# Mutating a minibinder against an Arthrobacter DUF861 protein

The target was a DUF861 domain-containing protein from Arthrobacter, possibly a single domain of it.

Target sequence: MSAVESAGVDSRTNLTAGRGRDIAAVQLDHHPVAPAQNGGGAPTTGVQPLGWLADTELGVWELSAGTMYDVEVDEVFVVTAGRGLLIIEALPELPEQRTELYPGVVVRLSEGMRTTWIITEALRKFYVLPRAPRVTTENPGVES

The starting design was a 67-residue minibinder: VSDREYRSLERMLRILQEEKFELGYDPPPYNPEAETEVAGEWFTNRELKFMIRAAQVRLSQMRRERQ

In silico complex, binder last:
């Protein structure tokens, strides 16, 4: 155990069975979204995985105020802080969806949904999504 | 962690984000098996999402190590 990661720090990374975690206390460093994803306000995101339950990854994600475009993966999340609007672009079998985001809202995202996140107060969510699939093995790049 | 290592990972994060967004915006219908090439290797939208997340986590660790 390094001195930098002594007592208290480990409780902020992975959930330990039987131990509670304050989502608001999870520290998230932010990075800019890609230029093509910036719909205004130059928003930034941060993420901290908190471990796994069965074949799912659990974690905390945050998006600063502004507008972000994204293409989603399968996910369920609950908003724990912040405020905004989530627009999901219409698909052949699904009309456009608009969902106001505020603490307590639960949303299910399906892979391939094209989204616009219009955030007025930095939005924090607790998410559940499938664990990383295996990448090409002959010349593996970054694996999760 | 050197500045060069940090900036290299930042560039990789940017590249992954751009490739993922472009792949997902390909003409419909969405195909979860569709891949895009990054540095001679092929990745799906899901794989890029996970790599982006890993890169962000590692950048955060590096930032803290430099302080």
């Amino acid at each position: 155990m390094s001195a930098v990661e002594s007592a208290g720090v480990d409780s902020r990374t992975n959930l330990t069975a039987g131990r509670g975690r304050d989502i608001a206390a999870v520290q998230l460093d932010h990075h800019p979204v890609a230029p093509a994803q910036n719909g205004g306000g130059a928003p930034t995101t941060g993420v901290q995985p908190l471990g796994w339950l069965a074949d799912t990854e659990l974690g905390v994600w945050e998006l600063s105020a502004g507008t972000m475009y994204d293409v989603e993966v399968d996910e369920v999340f609950v908003v724990t802080a912040g405020r905004g609007l989530l627009i999901i672009e219409a698909l052949p079998e699904l009309p456009e969806q608009r969902t106001e985001l505020y603490p307590g809202v639960v949303v299910r995202l399906s892979e391939g949904m094209r989204t616009t996140w219009i955030i007025t107060e930095a939005l924090r969510k607790f998410y559940v999504l499938p664990r990383a699939p295996r990448v090409t093995t002959e010349n593996p790049g970054v694996e999760s | 962690v050197s500045d060069r290592e940090y900036r290299s990972l930042e560039r990789m994060l940017r590249i992954l984000q751009e490739e993922k967004f472009e792949l997902g915006y390909d003409p419909p219908p969405y195909n979860p098996e569709a891949e895009t090439e990054v540095a001679g290797e092929w990745f799906t939208n899901r794989e890029l999402k996970f790599m982006i997340r890993a890169a962000q986590v590692r950048l955060s660790q590096m930032r803290r190590e430099r302080q």

The site on the target combined strands and loops with a short helical stretch. It offered nonpolar side chains such as Val47, Pro49, Val71 and Leu129, interspersed with the acidic Asp29, Glu57, Asp70 and Glu111 and the basic Arg114. The binder faced it with two helices and a loop.

All structures and outcomes here are a model's predictions, unverified by experiment. Each step mutated the parent, meaning the best binder up to that point, and was compared with it.

## Step 1: tryptophan in place of Gln17

With tryptophan in place of Gln17, the binder came out far behind in the prediction. The glutamine, on the first helix, had hydrogen-bonded to the backbone of target Pro32. A bulky indole probably could not reproduce that bond in the same space, though the variant's placement was too uncertain to tell.

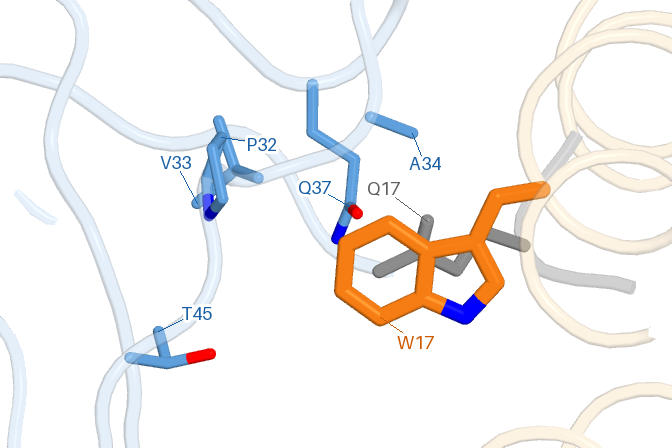
Tryptophan (orange) in place of Gln17 (gray), with target residues in blue, including Pro32, Ala34 and Gln37. Here and below, any dashes link polar atoms that lie close in one sampled model; the text follows the consensus of the predictions, so the two can differ.

## Step 2: tryptophan in place of Arg53

Tryptophan in place of Arg53, on the second helix, fell far behind the parent. Arginine had rested against target Val47 and Leu129 while forming a salt bridge with Glu57. No reliable binding mode emerged, plausibly because tryptophan supplied nonpolar surface without the charge.

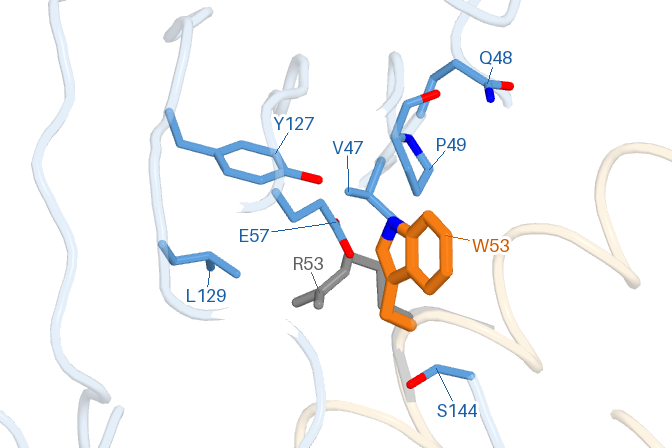
Tryptophan in place of Arg53, overlaid on the parent's pose, near target Val47, Glu57 and Leu129.

## Step 3: alanine in place of Lys20, methionine in place of Gln56, glycine in place of Val57

This combination trailed by a wide margin, and the model could not place it with confidence. Lys20 had paired with target Asp70 and bonded to the Val71 backbone. Gln56 had hydrogen-bonded to target Thr45, and Val57 had covered target Pro49. The replacements removed polar groups and packing, and glycine tends to destabilize helices, so any of them could have been responsible.

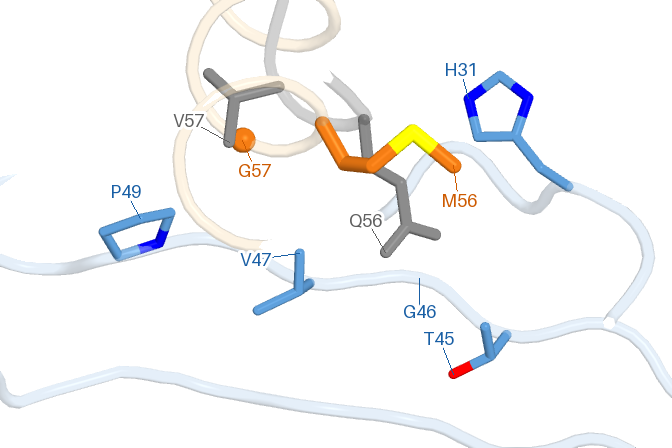
Methionine in place of Gln56 and glycine in place of Val57, with target Thr45, Val47 and Pro49.

## Step 4: glutamate in place of Arg14, methionine in place of Gln17, histidine in place of Phe50

The prediction put this variant far behind too. In the parent, Arg14 had touched target Pro35, and Phe50 had lain against target Ala132 and Pro133. Methionine lacked Gln17's hydrogen-bonding amide, and histidine made position 50 more polar. Without a dependable complex, their effects could not be separated.

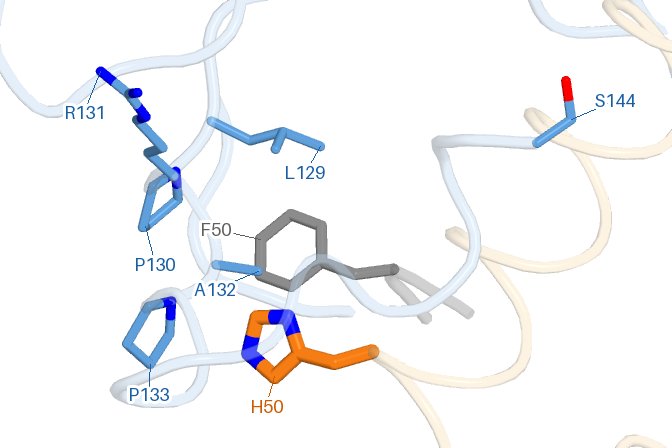
Histidine in place of Phe50, with target Leu129, Ala132 and Pro133.

## Step 5: glutamine in place of Arg14, arginine in place of Leu59, alanine in place of Ser60

These mutations left the binder far behind, its position unresolved. On the second helix, Leu59 had leaned on target His31, and Ser60 had hydrogen-bonded to target Asp29. Adding a charge and removing the hydroxyl may have disturbed that patch, although the change at Arg14 could also have contributed.

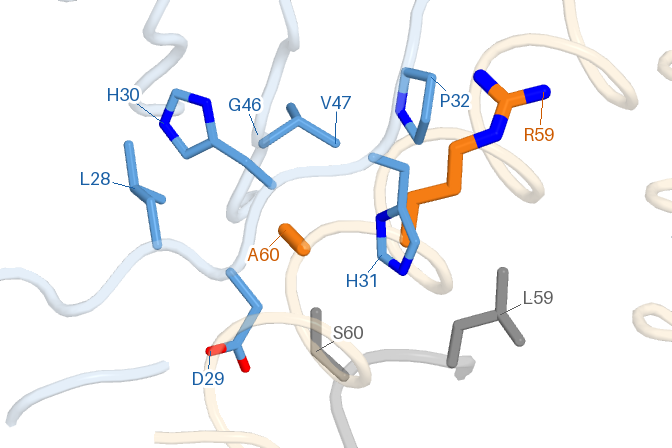
Alanine in place of Ser60 and arginine in place of Leu59, overlaid on the parent's pose, with target Asp29 and His31.

## Step 6: arginine in place of Glu47

Arginine in place of Glu47 came out behind. The glutamate, early in the second helix, had contacted target Pro133. Reversing its charge may have been unfavorable near the target's Arg131 and Arg134, but no trustworthy arrangement was available to support that idea.

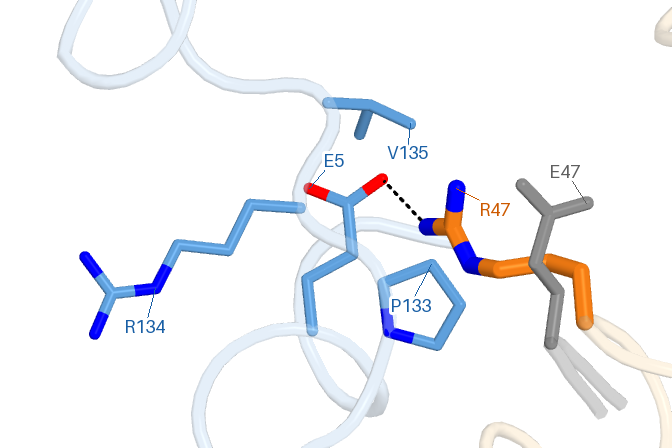
Arginine in place of Glu47, with target Pro133, Arg134 and Val135.

## Step 7: valine in place of Pro32, alanine in place of Glu47, asparagine in place of Gln56

Together these landed behind the parent, with uncertain docking. The binder's Pro32, in a loop, had only grazed target Glu111. Alanine trimmed the side chain that met target Pro133, while asparagine kept Gln56's amide but shortened its reach toward target Thr45. Lost reach or a looser loop could each explain the result.

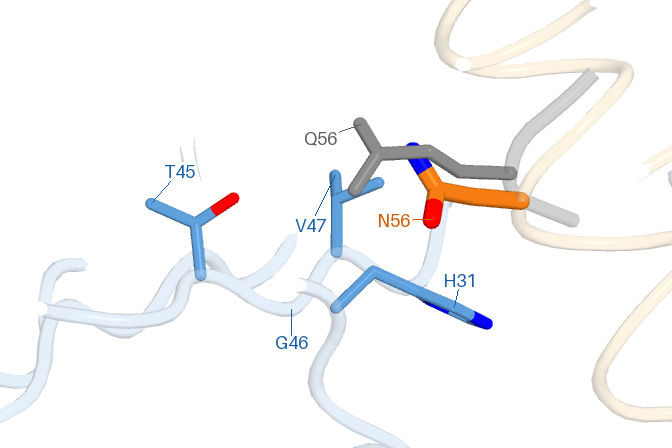
Asparagine in place of Gln56, with target Thr45, Gly46 and Val47.

## Step 8: threonine in place of Leu59

Threonine in place of Leu59 was enough to put the binder far behind. Leucine had covered target His31, and the variant found no convincing placement. Threonine is shorter, more polar and less suited to a helix. With the arginine of step 5, this suggested a preference for a sizeable nonpolar side chain here.

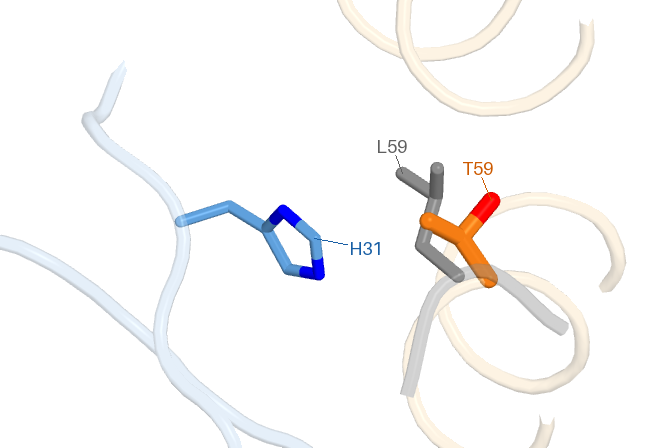
Threonine in place of Leu59, beside target His31.

## Step 9: tyrosine in place of Phe21, methionine in place of Pro32, leucine in place of Lys49

The variant finished far behind and could not be docked reliably. Phe21, on the first helix, had nestled among target Ala36, Gln37, Tyr69 and Asp70, where an added hydroxyl might not have fitted. However, the binder also lost its loop proline and exchanged the lysine lying on target Val73, so the cause remained open.

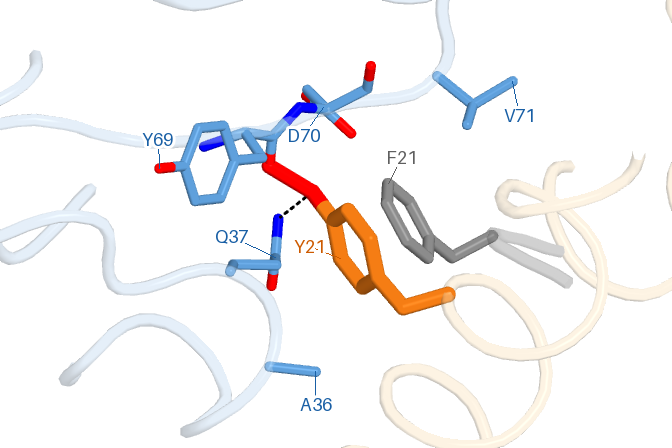
Tyrosine in place of Phe21, with target Ala36, Gln37, Tyr69 and Asp70.

## Step 10: valine in place of Leu13, glutamate in place of Phe50, isoleucine in place of Arg63

This set also came out far behind in the prediction. Leu13 had touched target His31, and Arg63 had hydrogen-bonded to it while lying against Asp29. Valine shortened the first side chain, isoleucine removed the second's polar tip, and glutamate put a charge where Phe50 had met nonpolar surface. The poorly defined complex singled out none of these.

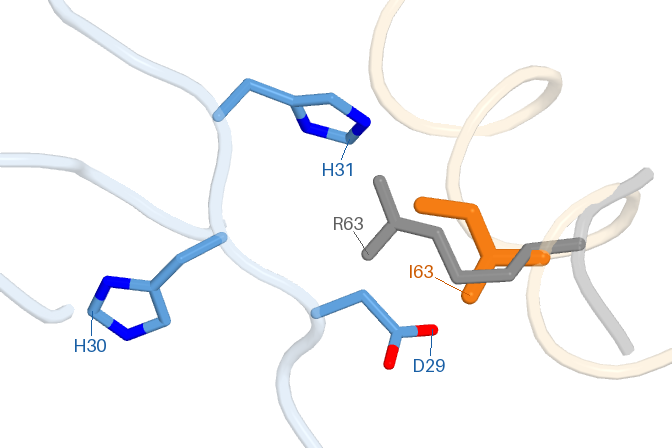
Isoleucine in place of Arg63, overlaid on the parent's pose, with target Asp29, His30 and His31.

## Step 11: phenylalanine in place of Asp26

Phenylalanine in place of Asp26 fell behind, again without a settled binding mode. This loop residue had bonded to target Arg114 through its backbone, which any replacement could in principle do. The contacts did not explain the loss, though aspartate may have helped shape the loop.

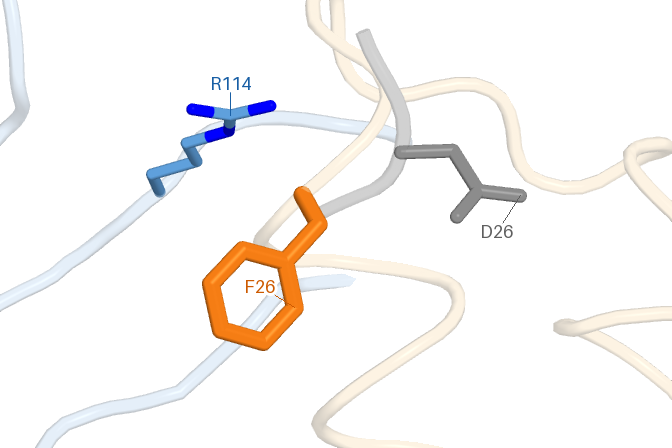
Phenylalanine in place of Asp26, overlaid on the parent's pose, beside target Arg114.

## Step 12: methionine in place of Tyr25

Methionine in place of Tyr25 came out far ahead in the prediction and became the parent. At the end of the first helix, both residues lay against target Val71 and Arg114 and made a backbone hydrogen bond to Arg114. Elsewhere, the binder's Asn45 gained a bond to target Glu111, while Arg46 stopped packing there, and Glu47 and Phe50 lost touch with target Pro133. These changes did not clearly account for so large a gain, but flexible methionine may have fitted better than a rigid ring.

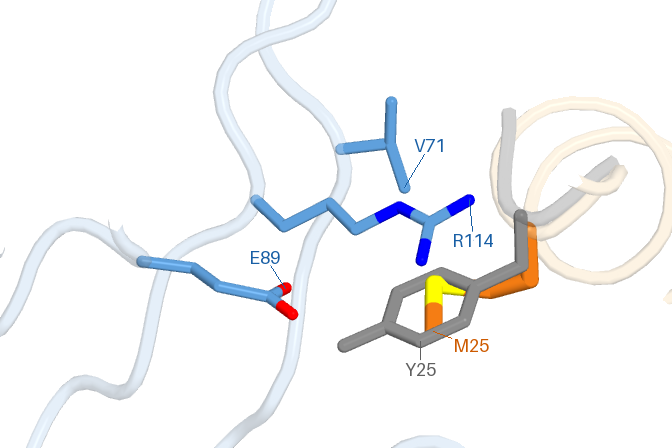
Methionine in place of Tyr25, with target Val71, Glu89 and Arg114.

## Step 13: tyrosine in place of Phe43, histidine in place of Asn45, lysine in place of Arg63

This trio moved ahead of the methionine parent and was carried forward. Position 43, on a strand, had no persistent target contact before or after. At the start of the second helix, histidine traded Asn45's bonds to target Glu111 and the Glu72 backbone for packing and a backbone bond at Val71. Lys63 kept the salt bridge to target Asp29 but lost the bond to His31.

The binder's Tyr30 also reached target Val71. Arg46 exchanged its salt bridge with target Glu111 for packing there and a bond to the Arg131 backbone, and Gln56 kept only its backbone bond to target Thr45. Fuller coverage of Val71 may have helped, but no mutation was tested alone.

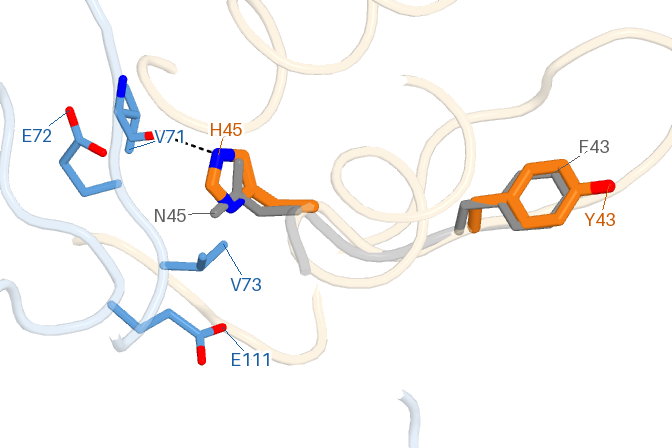
Histidine in place of Asn45 and tyrosine in place of Phe43, with target Val71, Glu72 and Glu111.

## Step 14: lysine in place of Arg14

Lysine in place of Arg14 came out level, and the parent was retained. By now this first-helix position made no lasting target contact with either residue, which probably explained why the conservative swap mattered little.

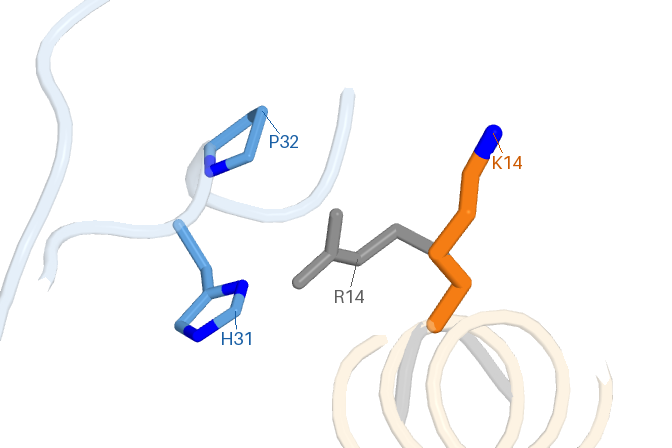
Lysine in place of Arg14, with target His31 and Pro32.

## Step 15: threonine in place of Arg14, phenylalanine in place of Met25, glutamate in place of Tyr30

The prediction placed this variant behind. Position 14 stayed off the target, and phenylalanine kept methionine's contacts. The loop residue Tyr30 had covered target Val71, Glu111 and Gly112 and hydrogen-bonded to Glu111. Glutamate did none of this, perhaps repelled by the like charge. The binder's His45 and Gln56 gained bonds to target Glu111 and Thr45, respectively, while Arg46 lost its Glu111 packing. Losing tyrosine was a plausible cause, as was restoring a ring at position 25.

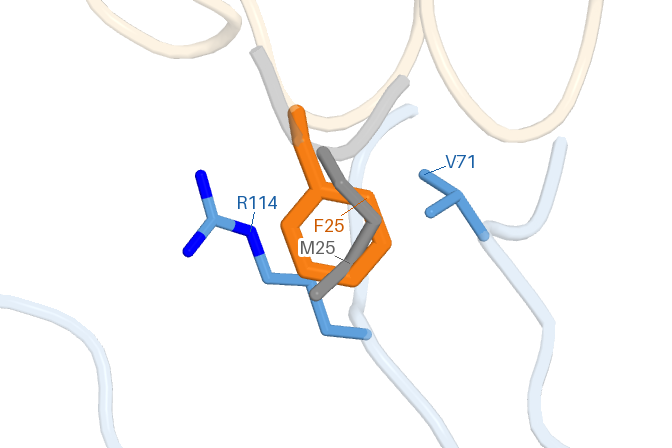
Phenylalanine in place of Met25, with target Val71 and Arg114.

## Step 16: glutamate in place of Arg64

With glutamate in place of Arg64, the binder roughly tied with the parent, which stayed. Near the end of the second helix, arginine had paired with target Asp29 in the starting design but no longer did so consistently. Glutamate also stayed clear of the target, so the charge reversal apparently had little to disrupt.

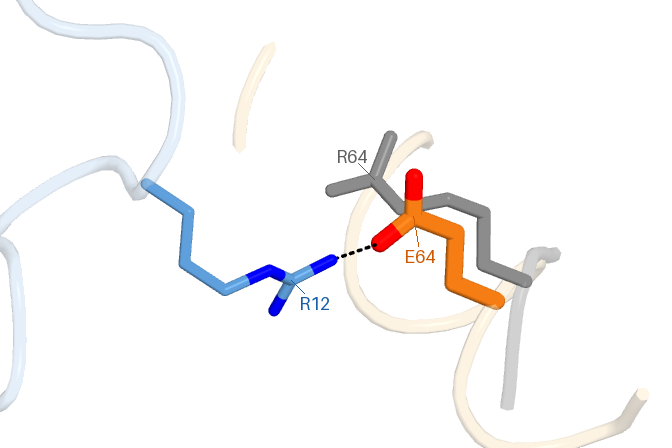
Glutamate in place of Arg64, with target Arg12.

## Step 17: aspartate in place of Glu18, histidine in place of Lys49, arginine in place of Gln56

These mutations came out about even and were not kept. Position 18 still only brushed the target, and His49 rested on target Val73 as lysine had. Arginine preserved Gln56's contacts with target Val47 and the Thr45 backbone, adding packing and another bond at Thr45. The binder's Pro28 also reached target Arg114. The extra contacts brought no net predicted benefit.

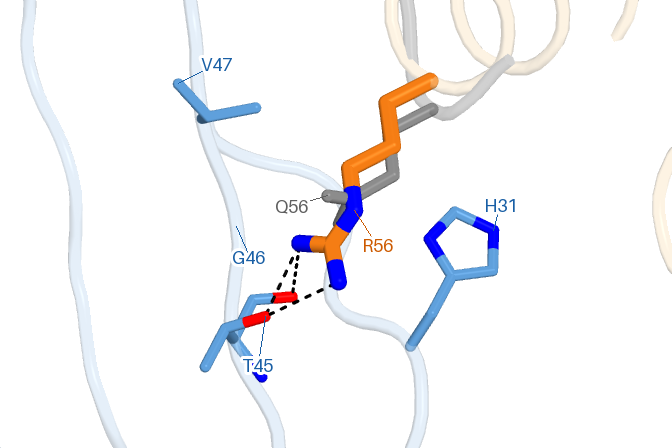
Arginine in place of Gln56, with target Thr45, Gly46 and Val47.

## Step 18: alanine in place of Arg14, alanine in place of Gln17, asparagine in place of Tyr30

This variant came out behind, and the binder shifted on the target. Position 14 remained out of contact, Ala17 lost the bond to target Pro32, and Asn30 touched only target Gly112. As in step 15, His45 bonded to target Glu111 while Arg46 stopped packing against it. The repeated pattern suggested that Tyr30 organized this patch, although losing Gln17 could also have mattered.

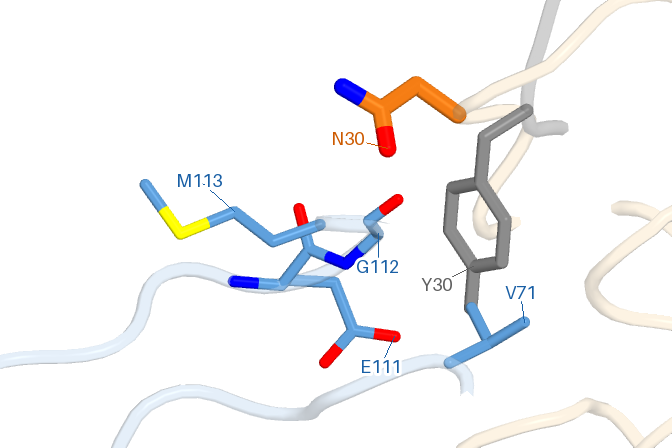
Asparagine in place of Tyr30, with target Val71, Glu111 and Gly112.

## The resulting design and the target's preferences

The best design came from step 13 and carried Met25, Tyr43, His45 and Lys63. It came out far ahead of the start in the prediction, with a confidently modelled interface.

Final sequence: VSDREYRSLERMLRILQEEKFELGMDPPPYNPEAETEVAGEWYTHRELKFMIRAAQVRLSQMKRERQ

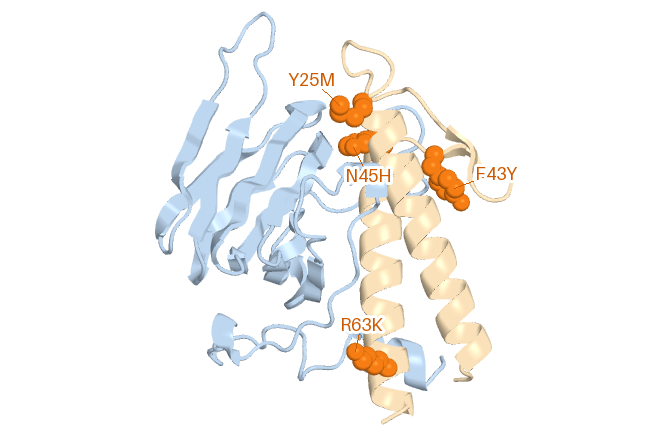
The final complex, with the target in pale blue, the binder in pale orange and the changed side chains as orange spheres.

The predictions favored surrounding target Val71 with the binder's Phe21, Met25, Tyr30 and His45. Flexible, nonpolar methionine at position 25 had the clearest support. Single mutations also argued for keeping Leu59 against target His31, Gln17 at the target's Pro32 backbone, Arg53 paired with target Glu57, and, in the starting design, Asp26 and Glu47.

Less directly, the models favored positive charges at binder positions 20 and 63, facing target Asp70 and Asp29, and a hydroxyl at position 60. They also favored nonpolar packing at 13, 50 and 57, and a long hydrogen-bond donor at 56. That evidence came from combined mutations.

The changes to avoid, on these predictions, were tryptophan at 17 or 53, threonine at 59, arginine at 47, phenylalanine at 26, and probably a small polar or acidic residue at 30. In the final design, positions 14 and 64 tolerated the single swaps tried, with no predicted gain.